The target was a DUF615 domain-containing protein from an unclassified member of the Burkholderiales, and the sequence used may be just one domain of it. Its binding site consisted of a short loop, the helix ends on either side, and an alanine-rich face of a nearby helix, bordered largely by acidic side chains.

Target sequence: MHFPDEKPSKTQRKREMHELQALGESLVALDDEELDRLPIDERLADAVREARGTRSHEGRRRQLQFIGRLMRAVDADALRAALAEIRR

The binder was a 121-residue nanobody with this starting sequence: QVQLVESGGGSVQAGGSLRLSCAASGVTLSGYWLGWFRQAPGKQREFVAAINWKGDFAYYADSVKGRFTITRDNAKNTMYLQMDSLKPEDTAVYYCNAFPVRTSVGSQNYWGQGTQVTVSS

Modelled complex:
Amino acid sequence: MHFPDEKPSKTQRKREMHELQALGESLVALDDEELDRLPIDERLADAVREARGTRSHEGRRRQLQFIGRLMRAVDADALRAALAEIRR
Amino acid sequence: QVQLVESGGGSVQAGGSLRLSCAASGVTLSGYWLGWFRQAPGKQREFVAAINWKGDFAYYADSVKGRFTITRDNAKNTMYLQMDSLKPEDTAVYYCNAFPVRTSVGSQNYWGQGTQVTVSS
Repeated sequence: MHFPDEKPSKTQRKREMHELQALGESLVALDDEELDRLPIDERLADAVREARGTRSHEGRRRQLQFIGRLMRAVDADALRAALAEIRR
Repeated sequence: QVQLVESGGGSVQAGGSLRLSCAASGVTLSGYWLGWFRQAPGKQREFVAAINWKGDFAYYADSVKGRFTITRDNAKNTMYLQMDSLKPEDTAVYYCNAFPVRTSVGSQNYWGQGTQVTVSS
């Protein structure tokens, strides 16, 4: 059951940013052919590929945070739609 | 100078069909992601449909899935949106959009001027 929106816009913004972060992190599991199907710019695609190759725990965490920032420029609805089609 | 021009909008009764076209000049669309967005009065612009630069993968907002079909014809430098089983909720200005594959020349998308679609019950 979806409850009514919470009053503070700060709380709503935090939830939305967490969802964008999680969405961006989910891209790291995709291969290059799958990434080529997404409505994302080259900078975000490169960041995802970099994160796939990052071995250290700290380096990967920084790269995932960077991906999350780049996700702010993404149309999340378009991206979710594309991901749903790829997973089908 | 790049120009995207939508056509095919108009008024139709619920259950009817319309076909939108987006023709480009000043740019060759074959290297671009192409999309349709719409905006109803008092609402935010929302995603409708997109097709990748190769033309082999298309995807849709849930609200239009099964009713709308996006296609591209790179030889005609044109994208289309076939809209079937139209509902009053589909009433909006529809915009075509082209995303560059590379963002090195800036991150600017190209947008058309919009075409009005009105669906009456």

In the starting model, binder Trp33 and Phe99, from the binding loops CDR1 and CDR3, met the target loop around Pro39. Binder Phe57 and Tyr59 in CDR2, together with framework Phe47, covered the target helix from Asp77 to Glu85. Binder Lys54 and Lys65 formed salt bridges with target Asp36 and Glu85, respectively.

Every structure and binding outcome here came from computation, not experiment. Each design was made from the best one so far, called the reference, and its replacements were carried forward only if it improved on that reference.

The first design put methionine in place of binder Tyr59 and histidine in place of Thr103. The tyrosine had rested against target Pro39, Ala78, Ala81 and Ala82, and the threonine against target Asp41. The binder with these replacements was predicted to underperform the reference. It had no reliable placement on the target, so new contacts could not be read, and neither replacement could be blamed alone.

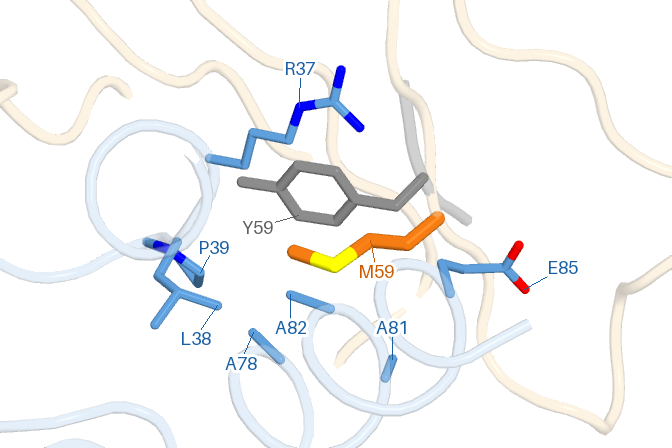
Methionine in place of binder Tyr59, near target Pro39, Ala78, Ala81 and Ala82, with the old side chain gray, the new one orange and target residues blue. These views use one predicted model apiece and draw its polar contacts as dashes; only those that persist from model to model count as bonds in the text.

The next design had lysine in place of binder Tyr59 and glycine in place of Arg102. The tyrosine had covered the target's proline and alanines, while the arginine had only grazed target Glu42. When the binder carried both, its predicted affinity fell, and the model settled on no dependable arrangement. A charged lysine may have suited that nonpolar patch poorly, although glycine could also have loosened CDR3.

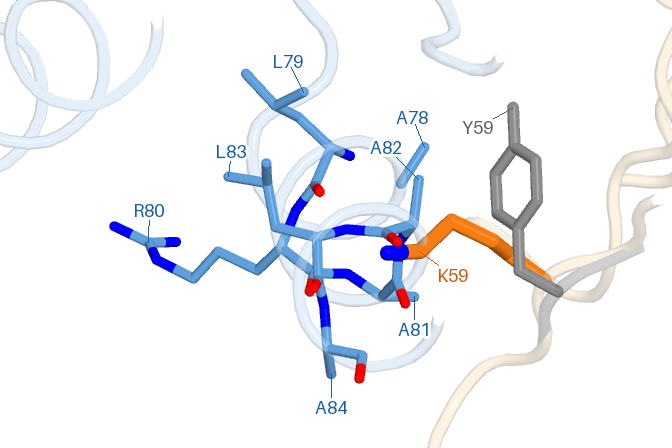
Lysine in place of binder Tyr59, with the variant laid onto the earlier design's pose beside target Ala78 through Ala84.

Histidine in place of binder Trp33 was examined next. This CDR1 tryptophan had lain against target Arg37, Leu38 and Pro39. Predicted binding was greatly enhanced, and the design became the reference. His33 kept the contact with target Pro39 and formed hydrogen bonds to the backbone of target Leu38 and Ile40. Loops often leave backbone groups free to pair, and the compact histidine ring, which can both donate and accept hydrogen bonds, probably reached them better than the bulky indole had.

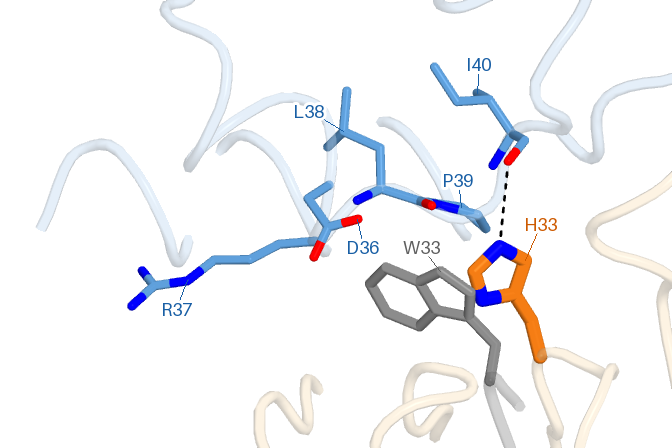
Histidine in place of binder Trp33, beside target Asp36 through Ile40.

With His33 retained, a design placed glycine in place of binder Tyr59 and valine in place of Pro100. The tyrosine now reached target Glu85 as well as the proline and alanines, whereas binder Pro100 just brushed target Asp41. Following these replacements, the binder was expected to bind far less tightly. No trustworthy complex emerged. Removing the whole aromatic side chain plausibly left a gap, though losing the proline might also have changed the shape of CDR3.

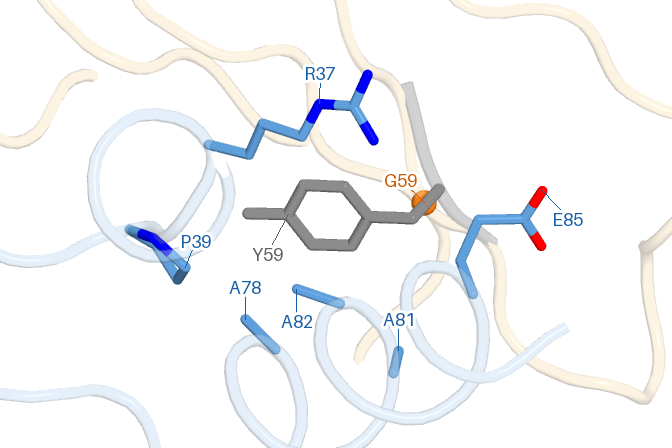
Glycine in place of binder Tyr59, with the variant laid onto the earlier design's pose near target Pro39, Ala78, Ala81, Ala82 and Glu85.

In CDR3, tyrosine in place of binder Phe99 was paired with lysine in place of Arg102. The phenylalanine had touched target Pro39 and Ile40, and in this reference the arginine formed a salt bridge with target Glu42. The binder with this pair fell short of the reference in predicted binding. Tyr99 held on to target Ile40 alone, and Lys102 touched Glu42 without the salt bridge. Either loss could have mattered, and a new contact between binder Arg45 and target Phe3 apparently did not compensate.

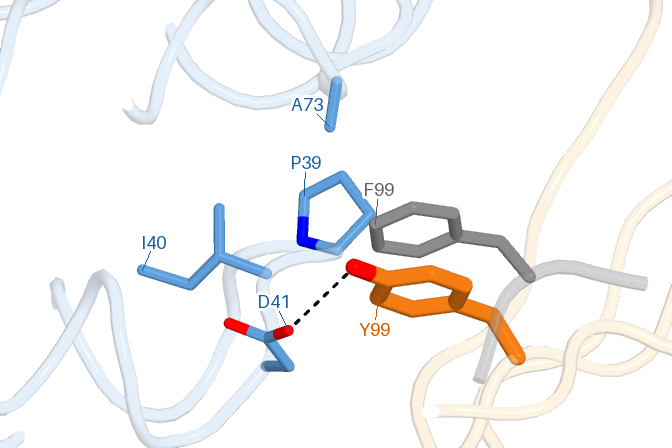
Tyrosine in place of binder Phe99, near target Pro39, Ile40, Asp41 and Ala73.

Another design used tryptophan in place of binder Tyr59 and alanine in place of Thr103. The former residue had spanned target Pro39 and the alanine-rich helix, and the latter had met target Asp41. With the binder carrying both, its computed affinity dropped sharply. Its position was too uncertain to assign contacts. The larger ring may have fitted poorly, but this design could not separate that from the shortening at position 103.

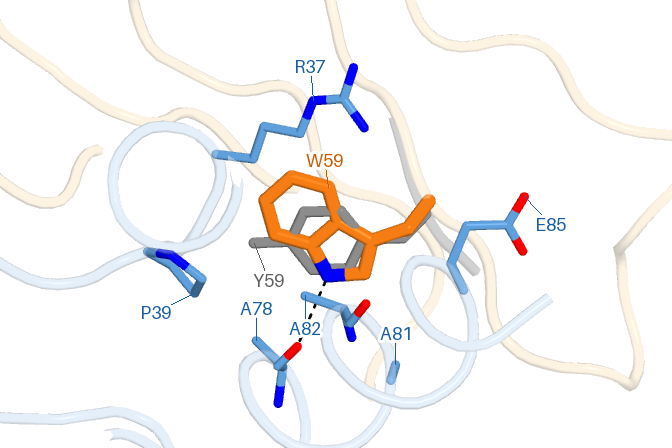
Tryptophan in place of binder Tyr59, near target Arg37, Pro39, Ala78, Ala81 and Ala82.

Histidine in place of binder Tyr59 was then examined alongside tyrosine in place of Phe99. Both old rings had touched target Pro39, with Tyr59 also on the helix and Phe99 on target Ile40. Modelled binding was diminished. His59 hydrogen-bonded to the backbone of target Ala78 and stayed against Ala81, Ala82 and Glu85, but no longer reached Pro39. Binder Tyr99 met target Pro39, Ile40 and Asp41, and binder Arg45 met target Phe3. The smaller ring at 59 may have bridged loop and helix less well, although Tyr99 could have shared the blame.

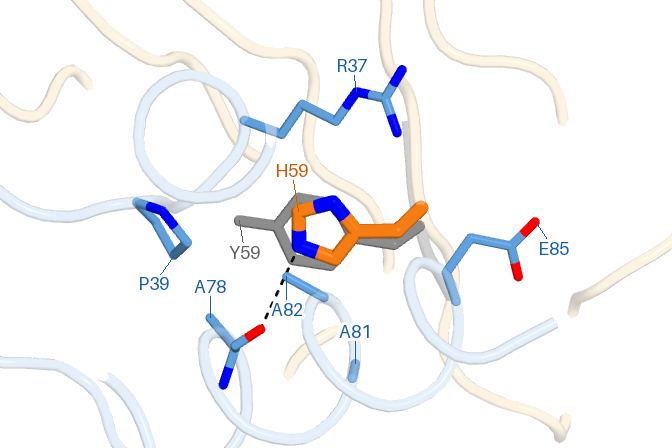
Histidine in place of binder Tyr59, near target Pro39, Ala78, Ala81, Ala82 and Glu85.

Tryptophan in place of binder Tyr59 was also tried alone, where the tyrosine had contacted target Pro39, Ala78, Ala81, Ala82 and Glu85. Following this replacement, the binder was predicted to bind much less tightly. Trp59 lay against target Pro39, Ala81 and Ala82 and hydrogen-bonded to the Ala78 backbone, but lost Glu85, while binder Arg102 gained packing against target Glu42. These contacts did not readily explain so large a loss. The shape of the ring may have mattered more than its area.

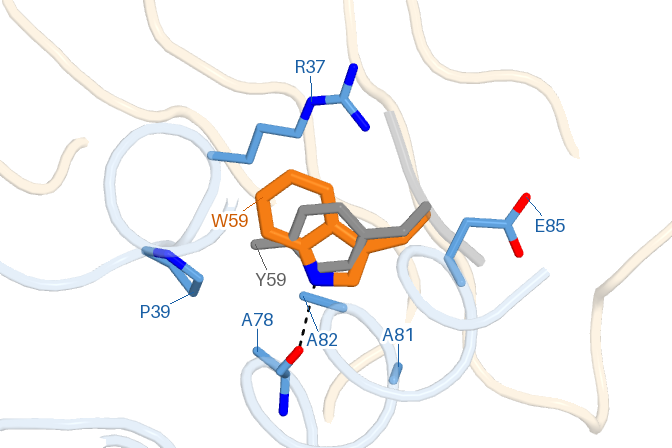
Tryptophan in place of binder Tyr59, beside target Pro39, Ala78, Ala81, Ala82 and Glu85.

Elsewhere in CDR2, a design had leucine in place of binder Trp53 and alanine in place of Phe57. The tryptophan had made only glancing contact with target Asp36, and the phenylalanine had sat against target Arg37, Ala82, Glu85 and Ile86. The binder with these replacements was predicted to underperform the reference by a wide margin, and it could not be placed with confidence. Losing the well-packed Phe57 ring seemed the likelier cause, though the two effects were not separated.

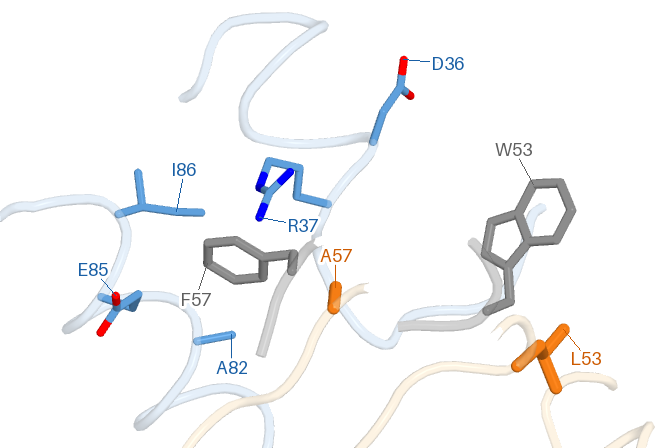
Alanine in place of binder Phe57 and leucine in place of Trp53, near target Asp36, Arg37, Ala82, Glu85 and Ile86.

Asparagine in place of binder Thr103 came together with tyrosine in place of Ser104. The threonine had leaned on target Asp41, and the serine had no consistent partner on the target. Once the binder carried this pair, its predicted affinity rose, and both replacements entered the reference. Asn103 kept the packing against Asp41 and added a hydrogen bond to it, while binder His33 gained packing against target Leu38. An amide donor suits a carboxylate, which may have helped. Tyr104 made no lasting contact, but an indirect effect on CDR3 remained possible.

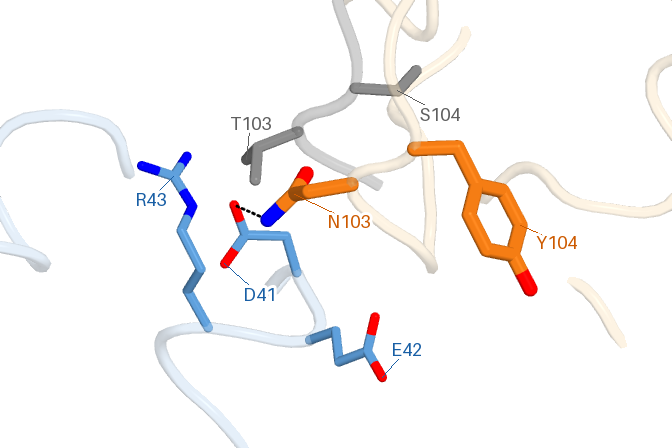
Asparagine in place of binder Thr103 and tyrosine in place of Ser104, near target Asp41, Glu42 and Arg43.

Serine in place of binder Phe99 was examined on this new reference, in which the ring covered target Pro39, Ile40 and Asp41. Predicted binding was weakened. Ser99 had no stable contact, and the salt bridge from binder Lys54 to target Asp36 disappeared. Binder His33 shifted its packing from target Leu38 to Ile40, and binder Gln39 and Arg45 reached target Phe3. A small polar side chain probably could not replace the broad surface that phenylalanine had offered the loop.

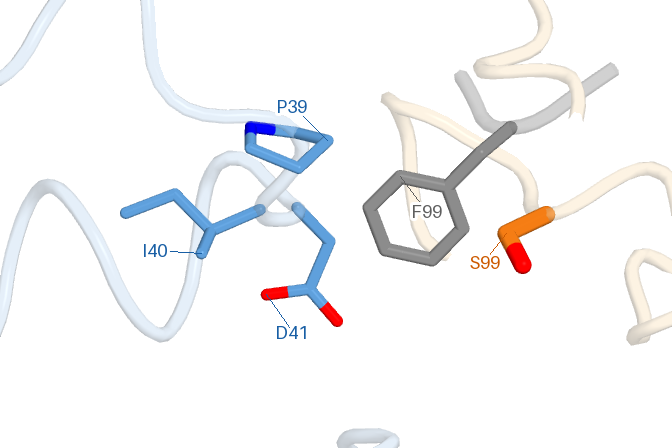
Serine in place of binder Phe99, near target Pro39, Ile40 and Asp41.

The next design put histidine in place of binder Ala58, which sat between Phe57 and Tyr59 but scarcely reached target Glu85. Following this replacement, the binder was expected to bind about as tightly as the reference, so the reference stood. His58 was just as marginal a contact. Binder His33 lost its packing against target Leu38, and binder Lys54 and Lys65 lost their salt bridges to target Asp36 and Glu85. The unchanged outcome suggested that those interactions contributed little.

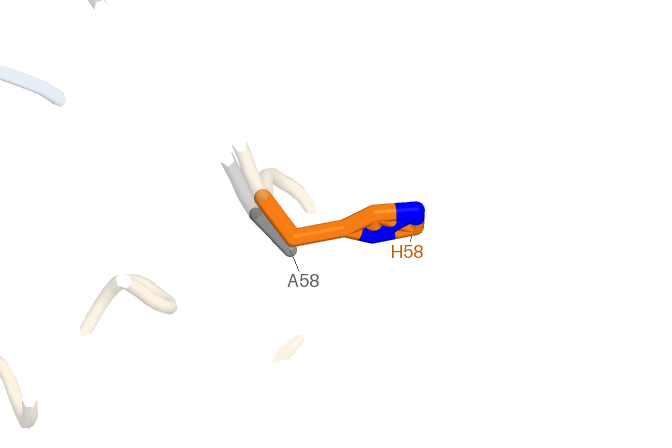
Histidine in place of binder Ala58, with no target residue close enough to be drawn.

Methionine in place of binder Tyr59 was combined with proline in place of Ser107. The tyrosine had linked target Pro39 to the helix, while the serine had no regular target contact. The binder with both trailed the reference in computed binding. Met59 touched target Pro39, Ala78, Leu79 and Ala82 but missed Ala81 and Glu85, and Pro107 found no steady partner. Also lost were binder His33's packing against target Leu38, Lys54's salt bridge to target Asp36 and Asn103's hydrogen bond to target Asp41. A flexible chain may have seated the binder differently from a flat ring, though the proline's part was unresolved.

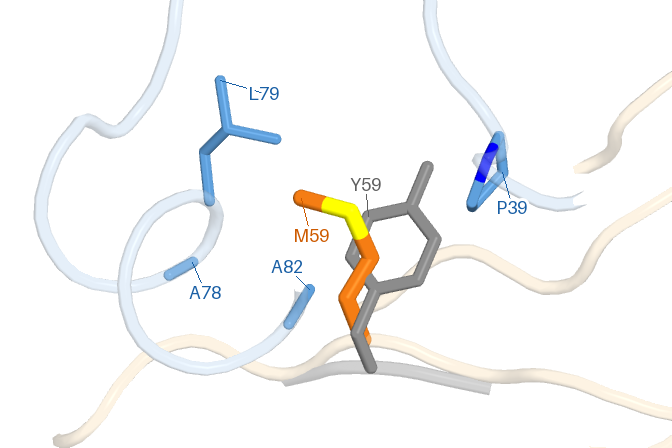
Methionine in place of binder Tyr59, with the old binder laid onto the new pose near target Pro39, Ala78, Leu79 and Ala82.

Isoleucine in place of binder Phe57 changed the residue that lay against target Arg37, Ala82, Glu85 and Ile86. When the binder carried it, predicted affinity fell steeply, and no convincing bound arrangement was found. Because isoleucine is also nonpolar, hydrophobicity alone seemed insufficient here. The reach and flat face of phenylalanine probably let it meet target Arg37 and the helix at once.

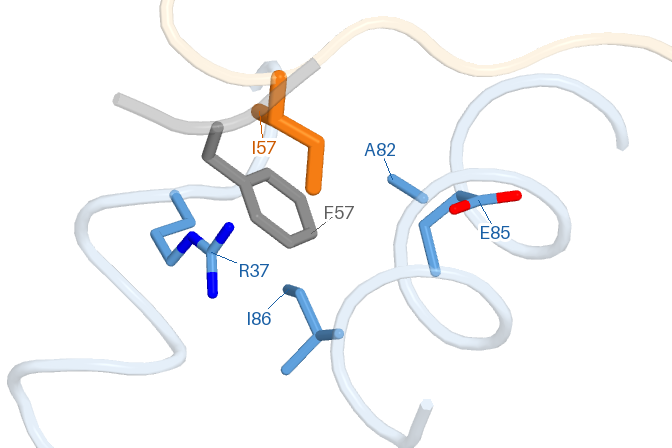
Isoleucine in place of binder Phe57, near target Arg37, Ala82, Glu85 and Ile86.

Glycine in place of binder Ala58 was examined next, at a residue that had only skimmed target Glu85. Modelled binding was essentially unaffected, and the reference was kept. Gly58 retained the same faint contact, suggesting that the alanine's methyl group did little at the interface.

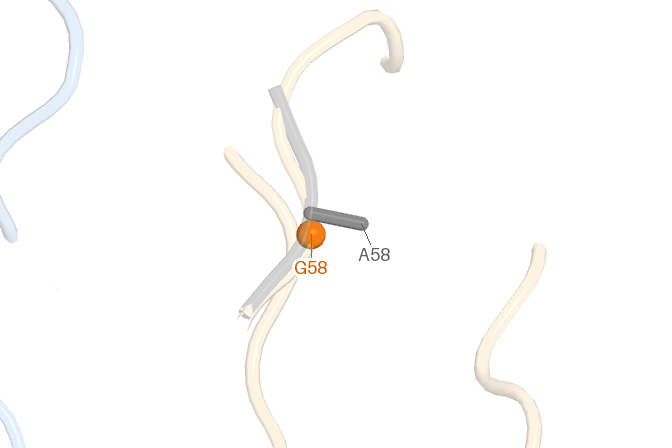
Glycine in place of binder Ala58, with no target residue near enough to be shown.

A further design had tyrosine in place of binder His33. The histidine had hydrogen-bonded to the backbone of target Leu38 and Ile40 while resting against Leu38 and Pro39. Following the replacement, the binder was predicted to hold the target far less tightly. Tyr33 preserved that packing but bonded to the backbone of target Asp36 and Leu38, and binder Lys54 lost its salt bridge to Asp36. Backbone hydrogen bonds were evidently not enough. Like tryptophan, tyrosine may have been too large to sit well against this loop.

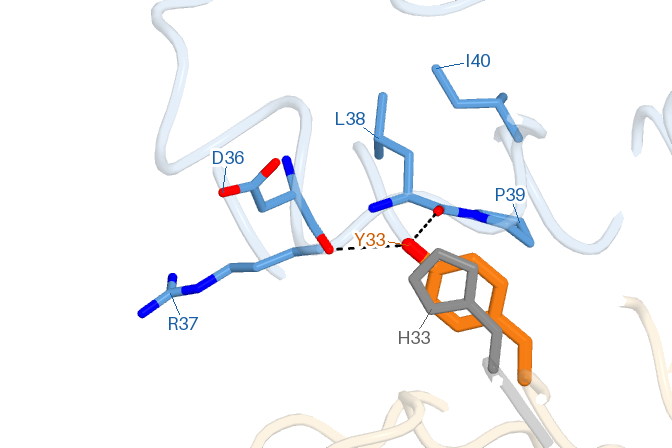
Tyrosine in place of binder His33, beside target Asp36 through Ile40.

Serine in place of binder Asn52 was paired with proline in place of Ala58. The asparagine had touched target Arg37, and the alanine had lain at the edge of contact with target Glu85. The binder with this pair was predicted to outbind the reference and took over that role. Both new residues kept their predecessors' contacts, but target Arg37 gained a salt bridge with binder Asp56 and packing from binder His33. Meanwhile His33's packing against target Leu38 was lost, as were the salt bridges of binder Lys54 and Lys65. The smaller serine, the stiffer proline or both may have settled CDR2 around Arg37.

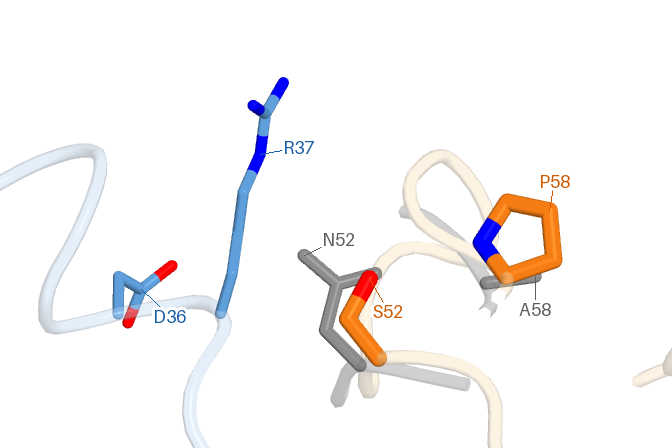
Serine in place of binder Asn52 and proline in place of Ala58, with target Asp36 and Arg37.

Threonine in place of binder Asn103 restored the starting residue at that position. In the current reference, the asparagine made a backbone hydrogen bond with target Glu42. With the binder carrying threonine, its expected affinity held about steady, and Asn103 stayed in the reference. Thr103 made the same bond, which apparently depended little on the side chain. Asparagine thus seemed dispensable in this setting, whatever it had contributed earlier.

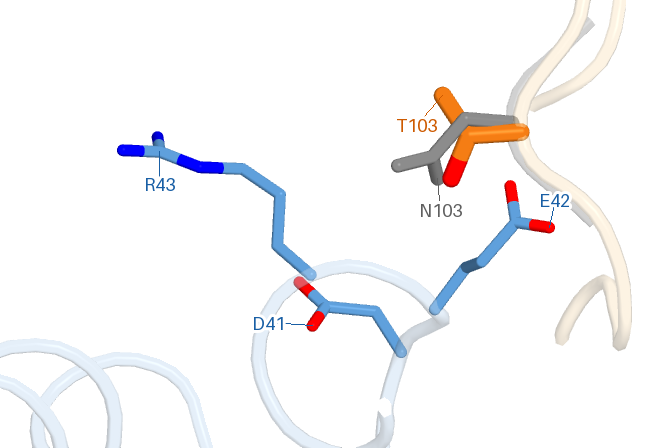
Threonine in place of binder Asn103, near target Asp41, Glu42 and Arg43.

Methionine in place of binder Tyr59 was then examined by itself. The tyrosine had been lying against target Pro39, Ala81, Ala82 and Glu85. Predicted binding was greatly diminished, and the complex was too uncertain to yield contacts. With no accompanying replacement, the loss belonged to position 59, supporting the inference that a flexible nonpolar chain could not stand in for the tyrosine ring.

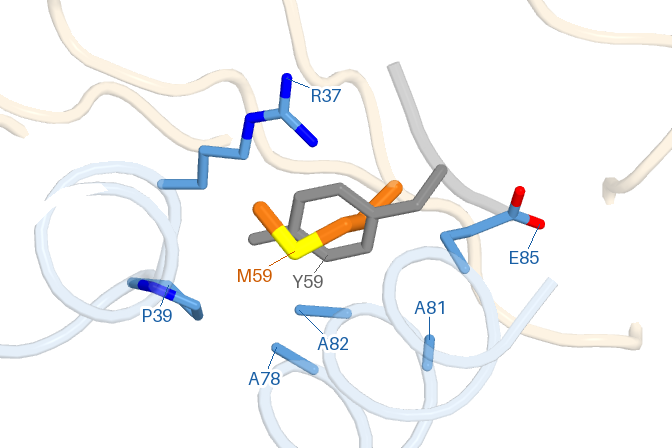
Methionine in place of binder Tyr59, near target Pro39, Ala81, Ala82 and Glu85.

The best design overall carried histidine in place of binder Trp33, serine in place of Asn52, proline in place of Ala58, asparagine in place of Thr103 and tyrosine in place of Ser104. Its predicted binding was far better than that of the starting nanobody, and its interface was modelled with confidence.

Final sequence: QVQLVESGGGSVQAGGSLRLSCAASGVTLSGYHLGWFRQAPGKQREFVAAISWKGDFPYYADSVKGRFTITRDNAKNTMYLQMDSLKPEDTAVYYCNAFPVRNYVGSQNYWGQGTQVTVSS

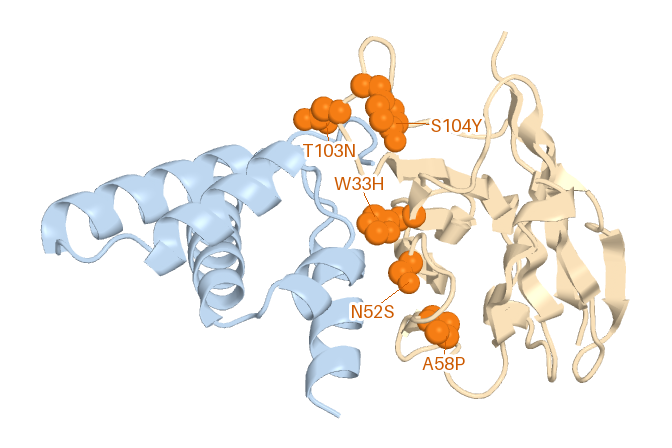
The whole final complex, with the target pale blue, the binder pale orange and the side chains that differ from the start as orange spheres.

Against this target, the predictions favored aromatic rings of particular shapes spanning the loop region and the alanine-rich helix: phenylalanine at binder position 57 and tyrosine at 59. Every design that replaced either fared worse. Along the target loop, they favored a compact histidine at binder position 33, hydrogen-bonded to the backbone of target Leu38, and phenylalanine at 99, covering target Pro39, Ile40 and Asp41. They also favored binder Ser52 and Pro58 as a pair, with binder Asp56 answering the charge of target Arg37. Framework Phe37 and Phe47 of the binder added packing, although neither was varied.

The predictions were more tolerant at binder position 58, where alanine, histidine and glycine performed alike, and at 103, where threonine ultimately matched asparagine. The salt bridges of binder Lys54 and Lys65 appeared expendable. What the predictions argued against was a larger ring at binder position 33, a small polar residue at 99, an aliphatic side chain at 57 or 59, and tryptophan at 59, even when a replacement brought a new hydrogen bond.